The target is a YchJ-like middle NTF2-like domain-containing protein from Vibrio.

Target sequence: MKKCPCGSKRHYKNCCQPIHMNHSNAETPEQLMRARYTAYAIGVTDFIQQTYHISNEAGQDRQGIEDGILNHWDKLVILDSAPGNSGDEGFVHFKAYFQRNGQSFCLQERSRFIRENGIWFYIDGMISE

Starting minibinder sequence: MSKIDEIIKIIAKVWDGEPEGEELKRLRELLKEIKSPEELKELVKELLKQYPGEEGEELFELLVIYYPNKEGKKYLIEFYKEISQ

The predicted pose of the binder on its target:
């Protein structure tokens, strides 16, 4: 079994794969964040698009999502997870390391998630320097 | 190499290690070309023939994950259940 690209140290089959098979299997914002990162790392465009909350227009930009998949995603580091105003809102603070055109980058973001009808969606994020 | 064999090779590479972006692009292009029920059945049968047992199930789930439309995913899942009972 291959280790999951999300850095959980679990096998993909026991980590992100069940969530890629069924979006509703993400039980927490962190699980959804890990699955979204893994989808970028292995090129699962439909999952990335499906898991955007409808309020975020980036979910309608399939070309932008595919451009992100072309990056070489090196690793994900989850820094913190925090609840929001209710059990239906949460935040995940992370660093994602990737390469583009031979250059290395680090994206640091505090991402916001909301649960609607029992299903978590990515809303938006605050990017840090 | 047939389109089906190439699809299976790329999916197995995803399973064994991280594929390159060009391979993922090629996989998506190939899967868009496999549309008919006959082609979908052949793909599933060939996948399970090359990878019997637990590996075959894991690779089949990756196939479903990558397949580009919801109706095709449902068809793949239903056919897999039919031949795996």
């Amino acid at each position: 079994m291959k280790k999951c690209p999300c850095g959980s140290k679990r096998h993909y089959k026991n980590c992100c794969q069940p969530i890629h098979m069924n979006h509703s299997n993400a039980e927490t914002p962190e699980q959804l964040m890990r699955a979204r990162y893994t989808a970028y790392a292995i090129g699962v465009t439909d999952f990335i698009q499906q898991t955007y909350h409808i309020s975020n227009e980036a979910g309608q930009d399939r070309q932008g999502i595919e451009d992100g998949i072309l990056n070489h995603w090196d690793k994900l580091v989850i820094l913190d997870s925090a609840p929001g105003n209710s059990g239906d809102e949460g935040f995940v603070h992370f660093k994602a390391y990737f390469q583009r055109n031979g250059q290395s980058f680090c994206l640091q973001e505090r991402s916001r998630f909301i649960r609607e009808n029992g299903i978590w969606f990515y809303i938006d994020g605050m990017i840090s320097e | 190499m047939s389109k089906i064999d190439e699809i299976i090779k790329i999916i197995a590479k995803v399973w064994d290690g991280e594929p390159e972006g060009e391979e993922l692009k090629r996989l998506r292009e190939l899967l868009k070309e496999i549309k008919s029920p006959e082609e979908l059945k052949e793909l599933v049968k060939e996948l399970l023939k090359q990878y019997p047992g637990e590996e075959g199930e894991e690779l089949f789930e990756l196939l479903v994950i990558y397949y580009p439309n919801k109706e095709g995913k449902k068809y793949l899942i239903e056919f897999y259940k039919e031949i795996s009972q």

All the structures and binding outcomes described here are computed predictions, and none has been measured.

Would the binder substitution Y66->H be expected to mature affinity? No, it sharply erodes predicted affinity. In the starting design, Y66 on helix 4 hydrogen-bonds to the backbone of target I42 and rests against V44. With histidine there, the binder cannot be placed reliably, so what the new ring does is unknown. The starting design remains the incumbent, the best design so far and the base for the next trial.

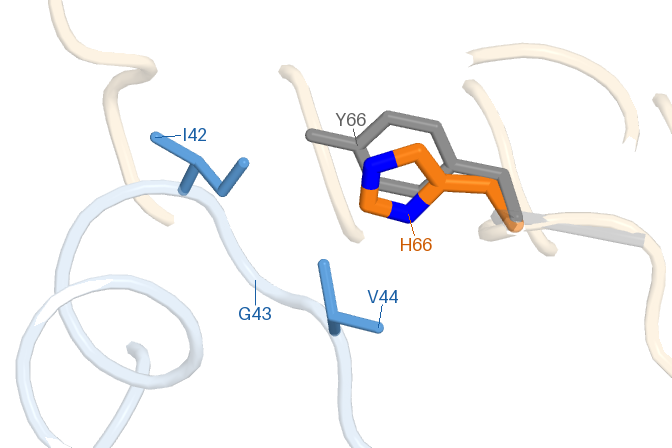
Y66->H overlaid on the earlier pose near target I42, G43 and V44, with the old side chain gray, the new one orange and target residues blue. Only one of the repeated predictions is pictured each time, with dashes for its possible hydrogen bonds; a bond that most other predictions lack is treated as absent in the text.

What is the net effect on modelled binding of R28->M with I65->F? A large net loss. Binder R28, on helix 2, only grazes the target, whereas I65 on helix 4 nestles against target H20, M21 and V44. The variant has no dependable binding arrangement. Phenylalanine may be too bulky for that patch, although either substitution could be responsible.

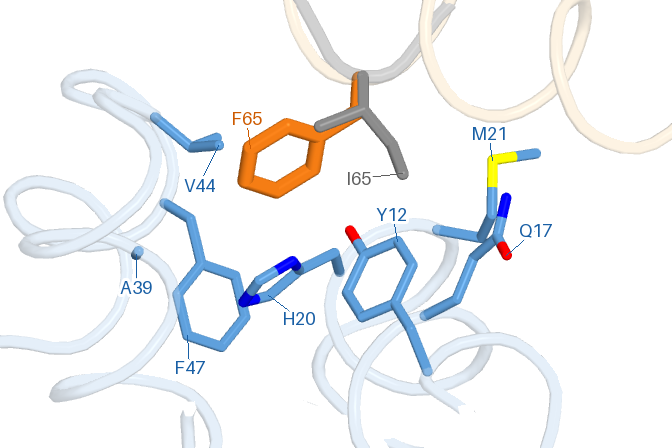
I65->F overlaid on the earlier pose, among target residues including H20, M21 and V44.

Does E58->Y with L62->V reduce the binder's predicted affinity? Yes, greatly. On helix 4, E58 forms a salt bridge with target K13 and a backbone hydrogen bond with Q17, while L62 leans on target Y12. Removing the charge and shortening the hydrophobic side chain could weaken both footholds, and the variant's placement is uncertain.

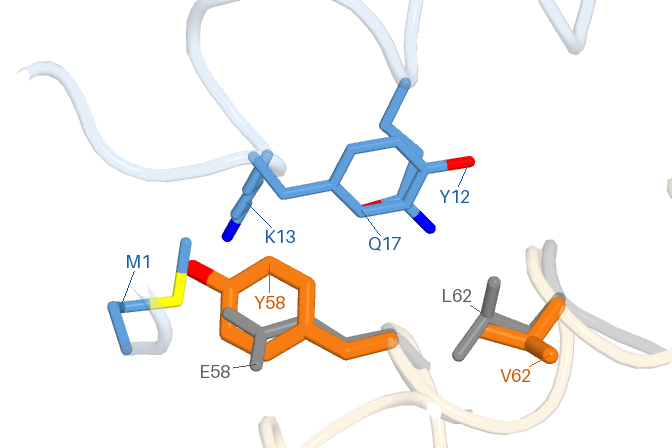
E58->Y and L62->V overlaid on the earlier pose near target Y12, K13 and Q17.

Would E58->D with Y66->H count as affinity maturation? No, computed affinity falls steeply, and no convincing complex emerges. Aspartate keeps the charge that pairs with target K13 but has less reach. Since Y66->H is already very costly alone, this trial says little about the aspartate.

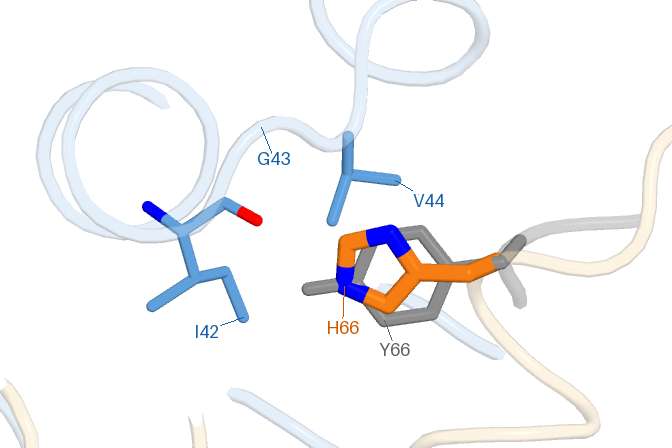
Y66->H beside target I42, G43 and V44.

How does binding change overall with L24->K and Y66->A? The prediction is a net gain. Binder L24, on helix 2, simply lies against target I42. Lysine keeps that contact, extends along G43 and I69, and hydrogen-bonds to the target backbone at Y40, A41, I69 and N71. Backbone carbonyl oxygens are good partners for its positive tip, which plausibly drives the gain, though the substitutions are not tested separately.

Binder A66 makes no lasting contact, so the tyrosine is dispensable in this setting. Nearby, I65 picks up target Y12, while E58 and E61 cease to rest against target K13 and M21, respectively. Both substitutions enter the incumbent.

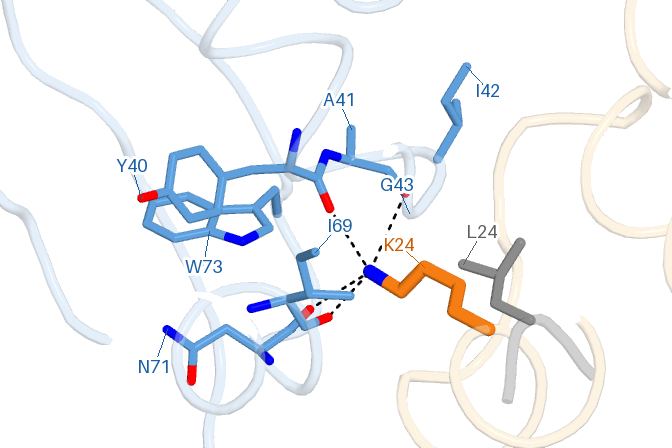
L24->K among target residues including Y40, A41, I42, I69 and N71.

Does E61->Y lower affinity for the target? No, it raises predicted affinity and is carried forward. On helix 4, E61 hydrogen-bonds to target Q17, which the tyrosine merely brushes. These contacts do not explain the improvement.

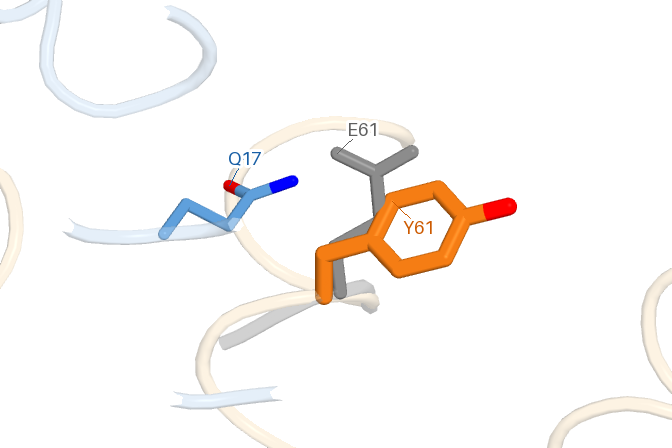
E61->Y beside target Q17.

Would G21->A with I65->M be an affinity-maturing pair? No, modelled affinity erodes badly. Binder G21 on helix 2 skims target I69 and L70, and I65 now fits among target Y12, Q17, H20, M21 and V44. An added methyl group or a longer, more flexible side chain might disturb either site, but the variant offers no trustworthy structure to check.

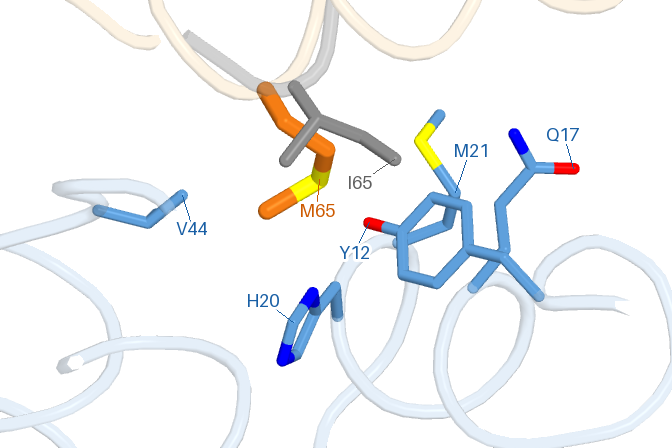
I65->M among target Y12, Q17, H20, M21 and V44.

What is the net effect of giving the incumbent E22->M and L27->K? A gain in predicted binding. Both lie on helix 2, where position 22 only brushes target L70 before and after. L27 has no persistent partner, but lysine donates a hydrogen bond to the backbone of target I42, making it the likelier contributor. Binder Y61 also settles against target Q17. Both substitutions are kept.

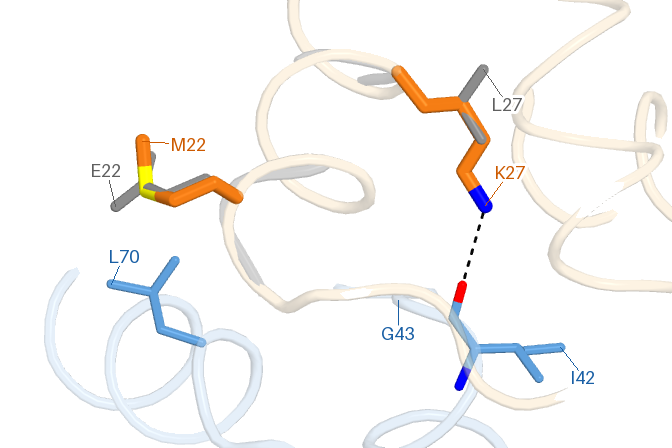
L27->K and E22->M near target I42, G43 and L70.

Does W15->E reduce computed affinity? Yes, it does. On helix 1, W15 lies against target K2 and shares a backbone-to-backbone hydrogen bond with M1. Glutamate hardly reaches either, despite a charge that could suit K2. The large ring may help hold the target's N-terminus in this particular design.

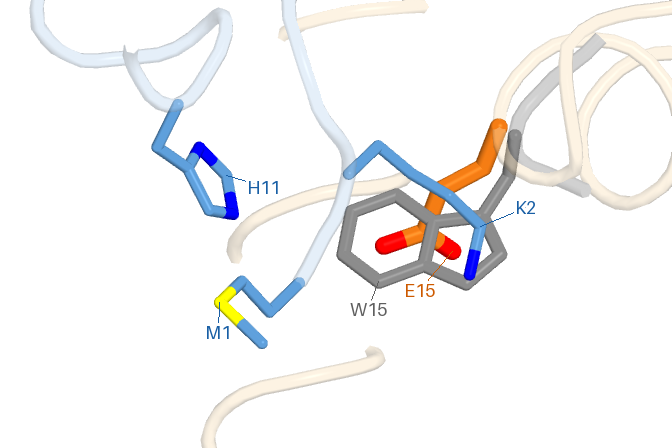
W15->E near target M1, K2 and H11.

Would V14->Y, K25->I and K27->Y together mature affinity? No, they erode it in the prediction. On helix 1, Y14 keeps valine's contact with target I42 and adds a hydrogen bond to its backbone, while Y27 preserves lysine's bond to the same residue. Position 25 on helix 2 moves from target L70 to E66 and I69.

Elsewhere, binder M22 gains contact with target L70, L62 trades target Y12 for I42, and R28 stops resting on target E66 and nears the like-charged R62. That rearrangement may cost more than the extra hydrogen bond earns.

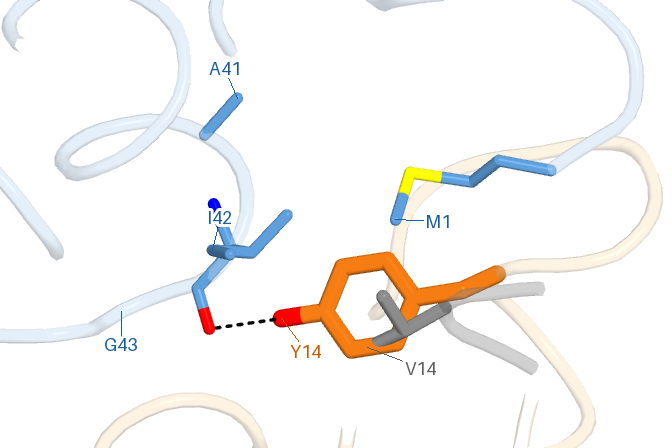
V14->Y near target M1, A41, I42 and G43.

Where does binding end up with E58->F and Y67->N? At a large predicted loss, with no reliable docking arrangement. In the incumbent, E58 lies against target H11 and hydrogen-bonds to it, while the loop residue Y67 just grazes target D46. A phenylalanine side chain cannot make glutamate's bond, which is one possible cause.

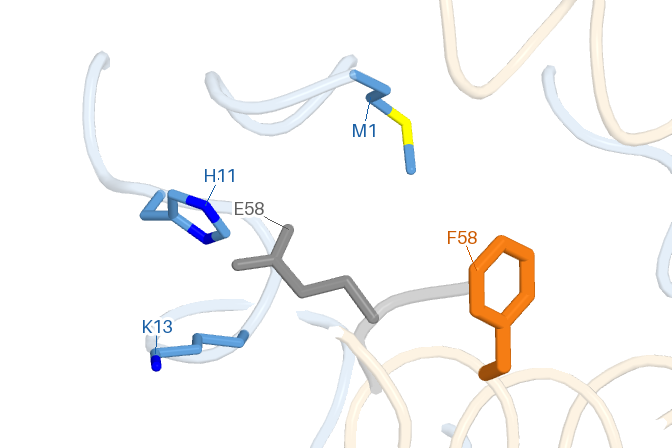
E58->F overlaid on the earlier pose near target M1, H11 and K13.

Does K24->E with E58->K weaken the binder's modelled affinity? Yes, severely, and its position on the target becomes uncertain. Glutamate at 24 would face the target's backbone oxygens with a negative charge and no hydrogen to donate. Lysine at 58 replaces the partner of target H11 and could repel K13. Either reversal might be enough.

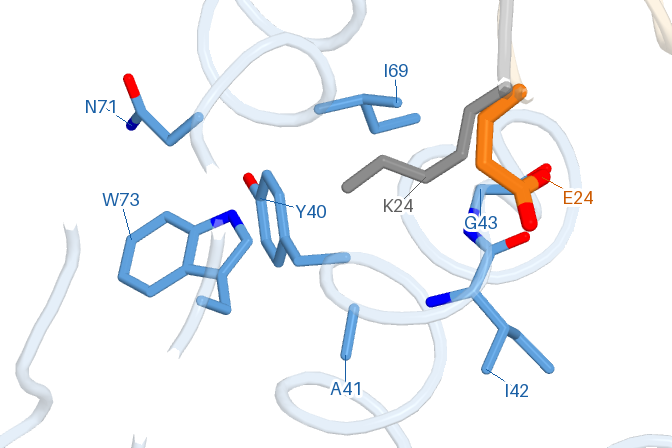
K24->E overlaid on the earlier pose, among target residues including Y40, A41, I69 and N71.

Would R28->N, L59->I and I65->V be considered affinity-maturing? Yes, predicted affinity improves. Binder R28 gives up a salt bridge with target E66, and the shorter asparagine hydrogen-bonds to target T45 and the backbone of G43. Binder K27 gains a bond to that backbone too.

On helix 4, position 59 has no stable target contact in either form. V65 keeps target H20 and M21 but lets go of Y12 and V44. The richer hydrogen bonding may explain the gain, though no substitution is isolated. All three join the incumbent.

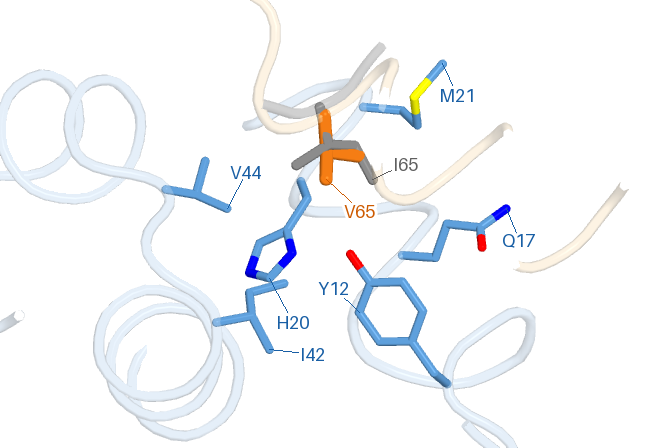
I65->V among target residues including Y12, H20, M21 and V44.

What is the net result of K24->Y with E58->H? A large loss in computed binding. Y24 still lies along target I42, G43 and I69, but of lysine's backbone hydrogen bonds it keeps only the one to A41. H58 loses target H11 and scarcely meets K13. Binder D16's salt bridge to target K2 and K27's bond to target I42 also disappear. Filling the space at 24 seems a poor replacement for satisfying its polar partners, though H58 may share the blame.

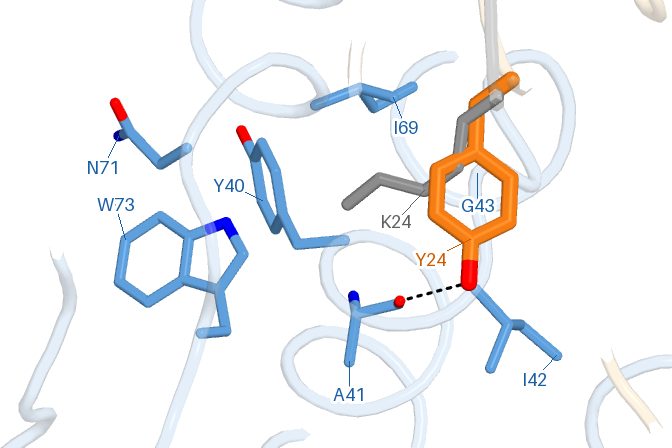
K24->Y among target residues including A41, I42, G43 and I69.

Does Y61->L reduce affinity? Yes, the predicted drop is large. The binder's tyrosine now spans target Q17 and M21, whereas leucine reaches only Q17. Binder V65 regains target V44, but the links from D16 to target K2 and from K27 to target I42 are lost. The broad ring may help seat the whole binder.

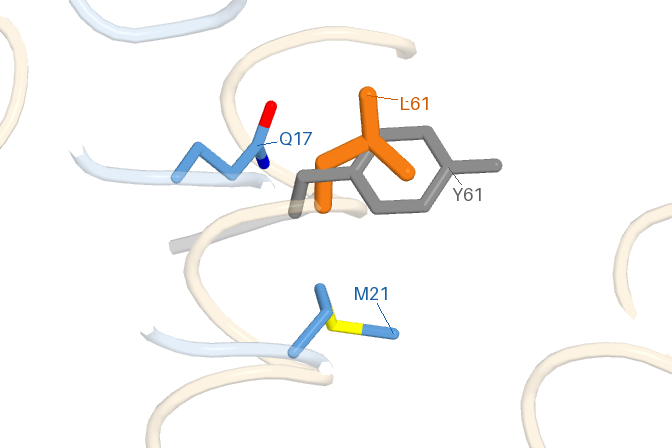
Y61->L beside target Q17 and M21.

Would V14->I with W15->E mature affinity? No, modelled affinity stays about flat, and the incumbent stands. Isoleucine meets target I42 as valine does. W15 by now only skims target K2, and glutamate hydrogen-bonds to the backbone of M1. Binder V65 gains target V44, while D16 loses its salt bridge and Y61 its seat on target Q17. W15->E hurts in the earlier design, so either the tryptophan now matters less or I14 compensates.

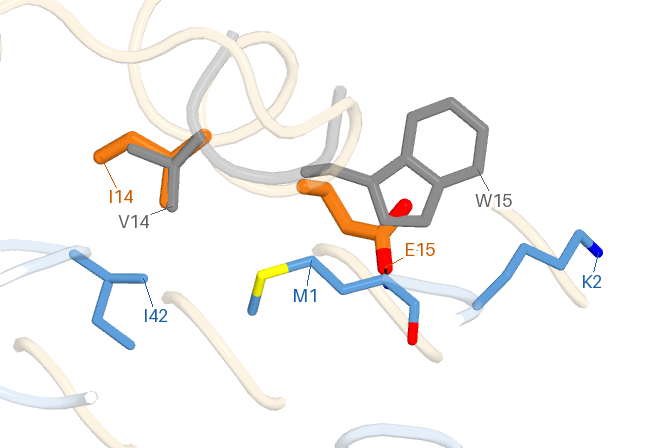
V14->I and W15->E near target M1, K2 and I42.

What do W15->V, K25->I and E54->Y do to binding on balance? They bring a large predicted loss and leave no well-defined complex. Besides the light touch of W15 on target K2, they put at risk K25's contact with target L70, and they remove the salt bridge from E54 on helix 4 to target K13. The lost charge pair may matter, but the effects cannot be separated.

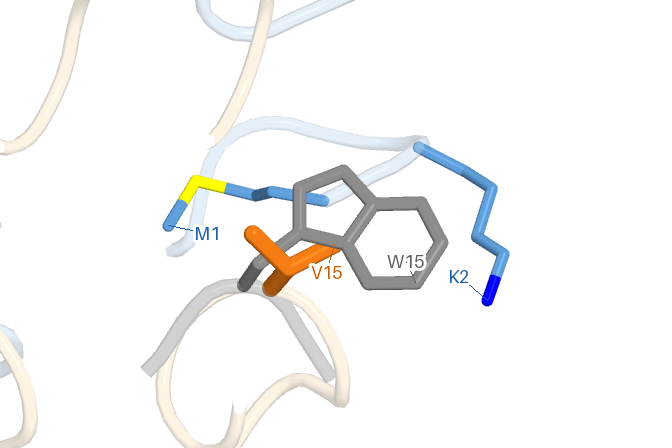
W15->V overlaid on the earlier pose near target M1 and K2.

Does K24->T with V65->I cut the binder's expected affinity? Yes, by a wide margin. Threonine still touches target G43 and I69 but makes none of lysine's backbone hydrogen bonds. I65 adds target Y12, Q17 and V44 to valine's contacts, while binder D16, K27 and Y61 lose their links to target K2, G43 and Q17, respectively. Because isoleucine serves at 65 in earlier incumbents, the missing lysine is the likelier cause.

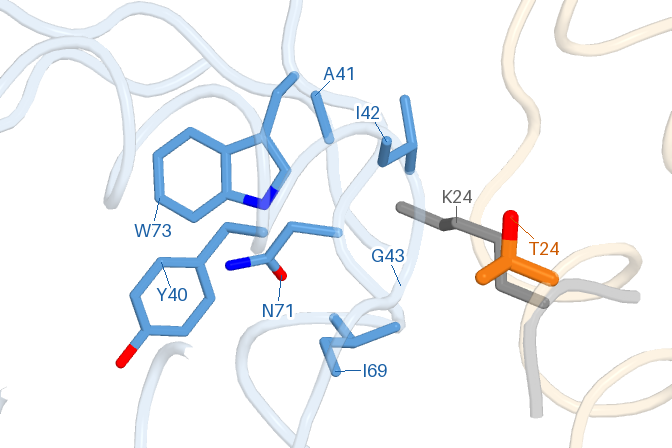
K24->T among target residues including Y40, A41, G43, I69 and N71.

The best design overall carries E22->M, L24->K, L27->K, R28->N, L59->I, E61->Y, I65->V and Y66->A. It is predicted to bind far better than the starting design, with a confidently modelled interface.

Final sequence: MSKIDEIIKIIAKVWDGEPEGMEKKRKNELLKEIKSPEELKELVKELLKQYPGEEGEEIFYLLVVAYPNKEGKKYLIEFYKEISQ

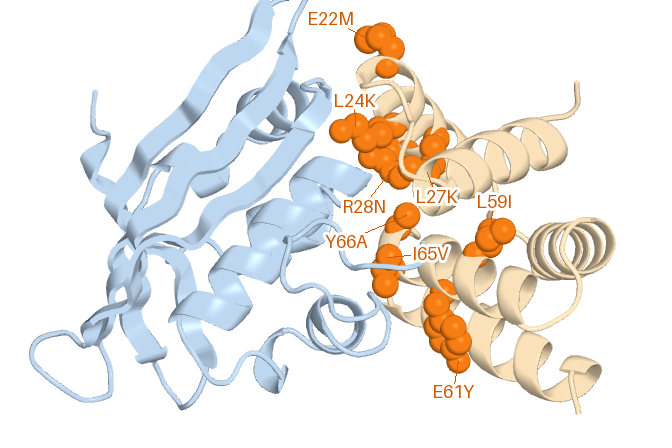
The final complex, with the target pale blue, the binder pale orange and side chains that differ from the start as orange spheres.

The predictions favor a binder whose helix 2 offers hydrogen-bond donors to the target's backbone. That means a long, positive lysine at 24 for target Y40, A41, I69 and N71, another at 27 for I42 and G43, and a short amide at 28 for G43 and T45. Alongside, binder V14 and K25 cover target I42 and L70.

On helix 4, they favor tyrosine at 61 across target Q17 and M21, leucine at 62 against target Y12, and compact hydrophobic residues at 64 and 65 around target M21 and H20. Acidic side chains at binder 16, 54 and 58 complement target K2, K13 and H11, respectively.

The predictions argue directly against leucine at binder 61 and, in the starting design, histidine at 66. On the less certain evidence of combined substitutions, they also discourage replacing binder K24, K25, E54 or E58, or enlarging position 65 to phenylalanine or methionine.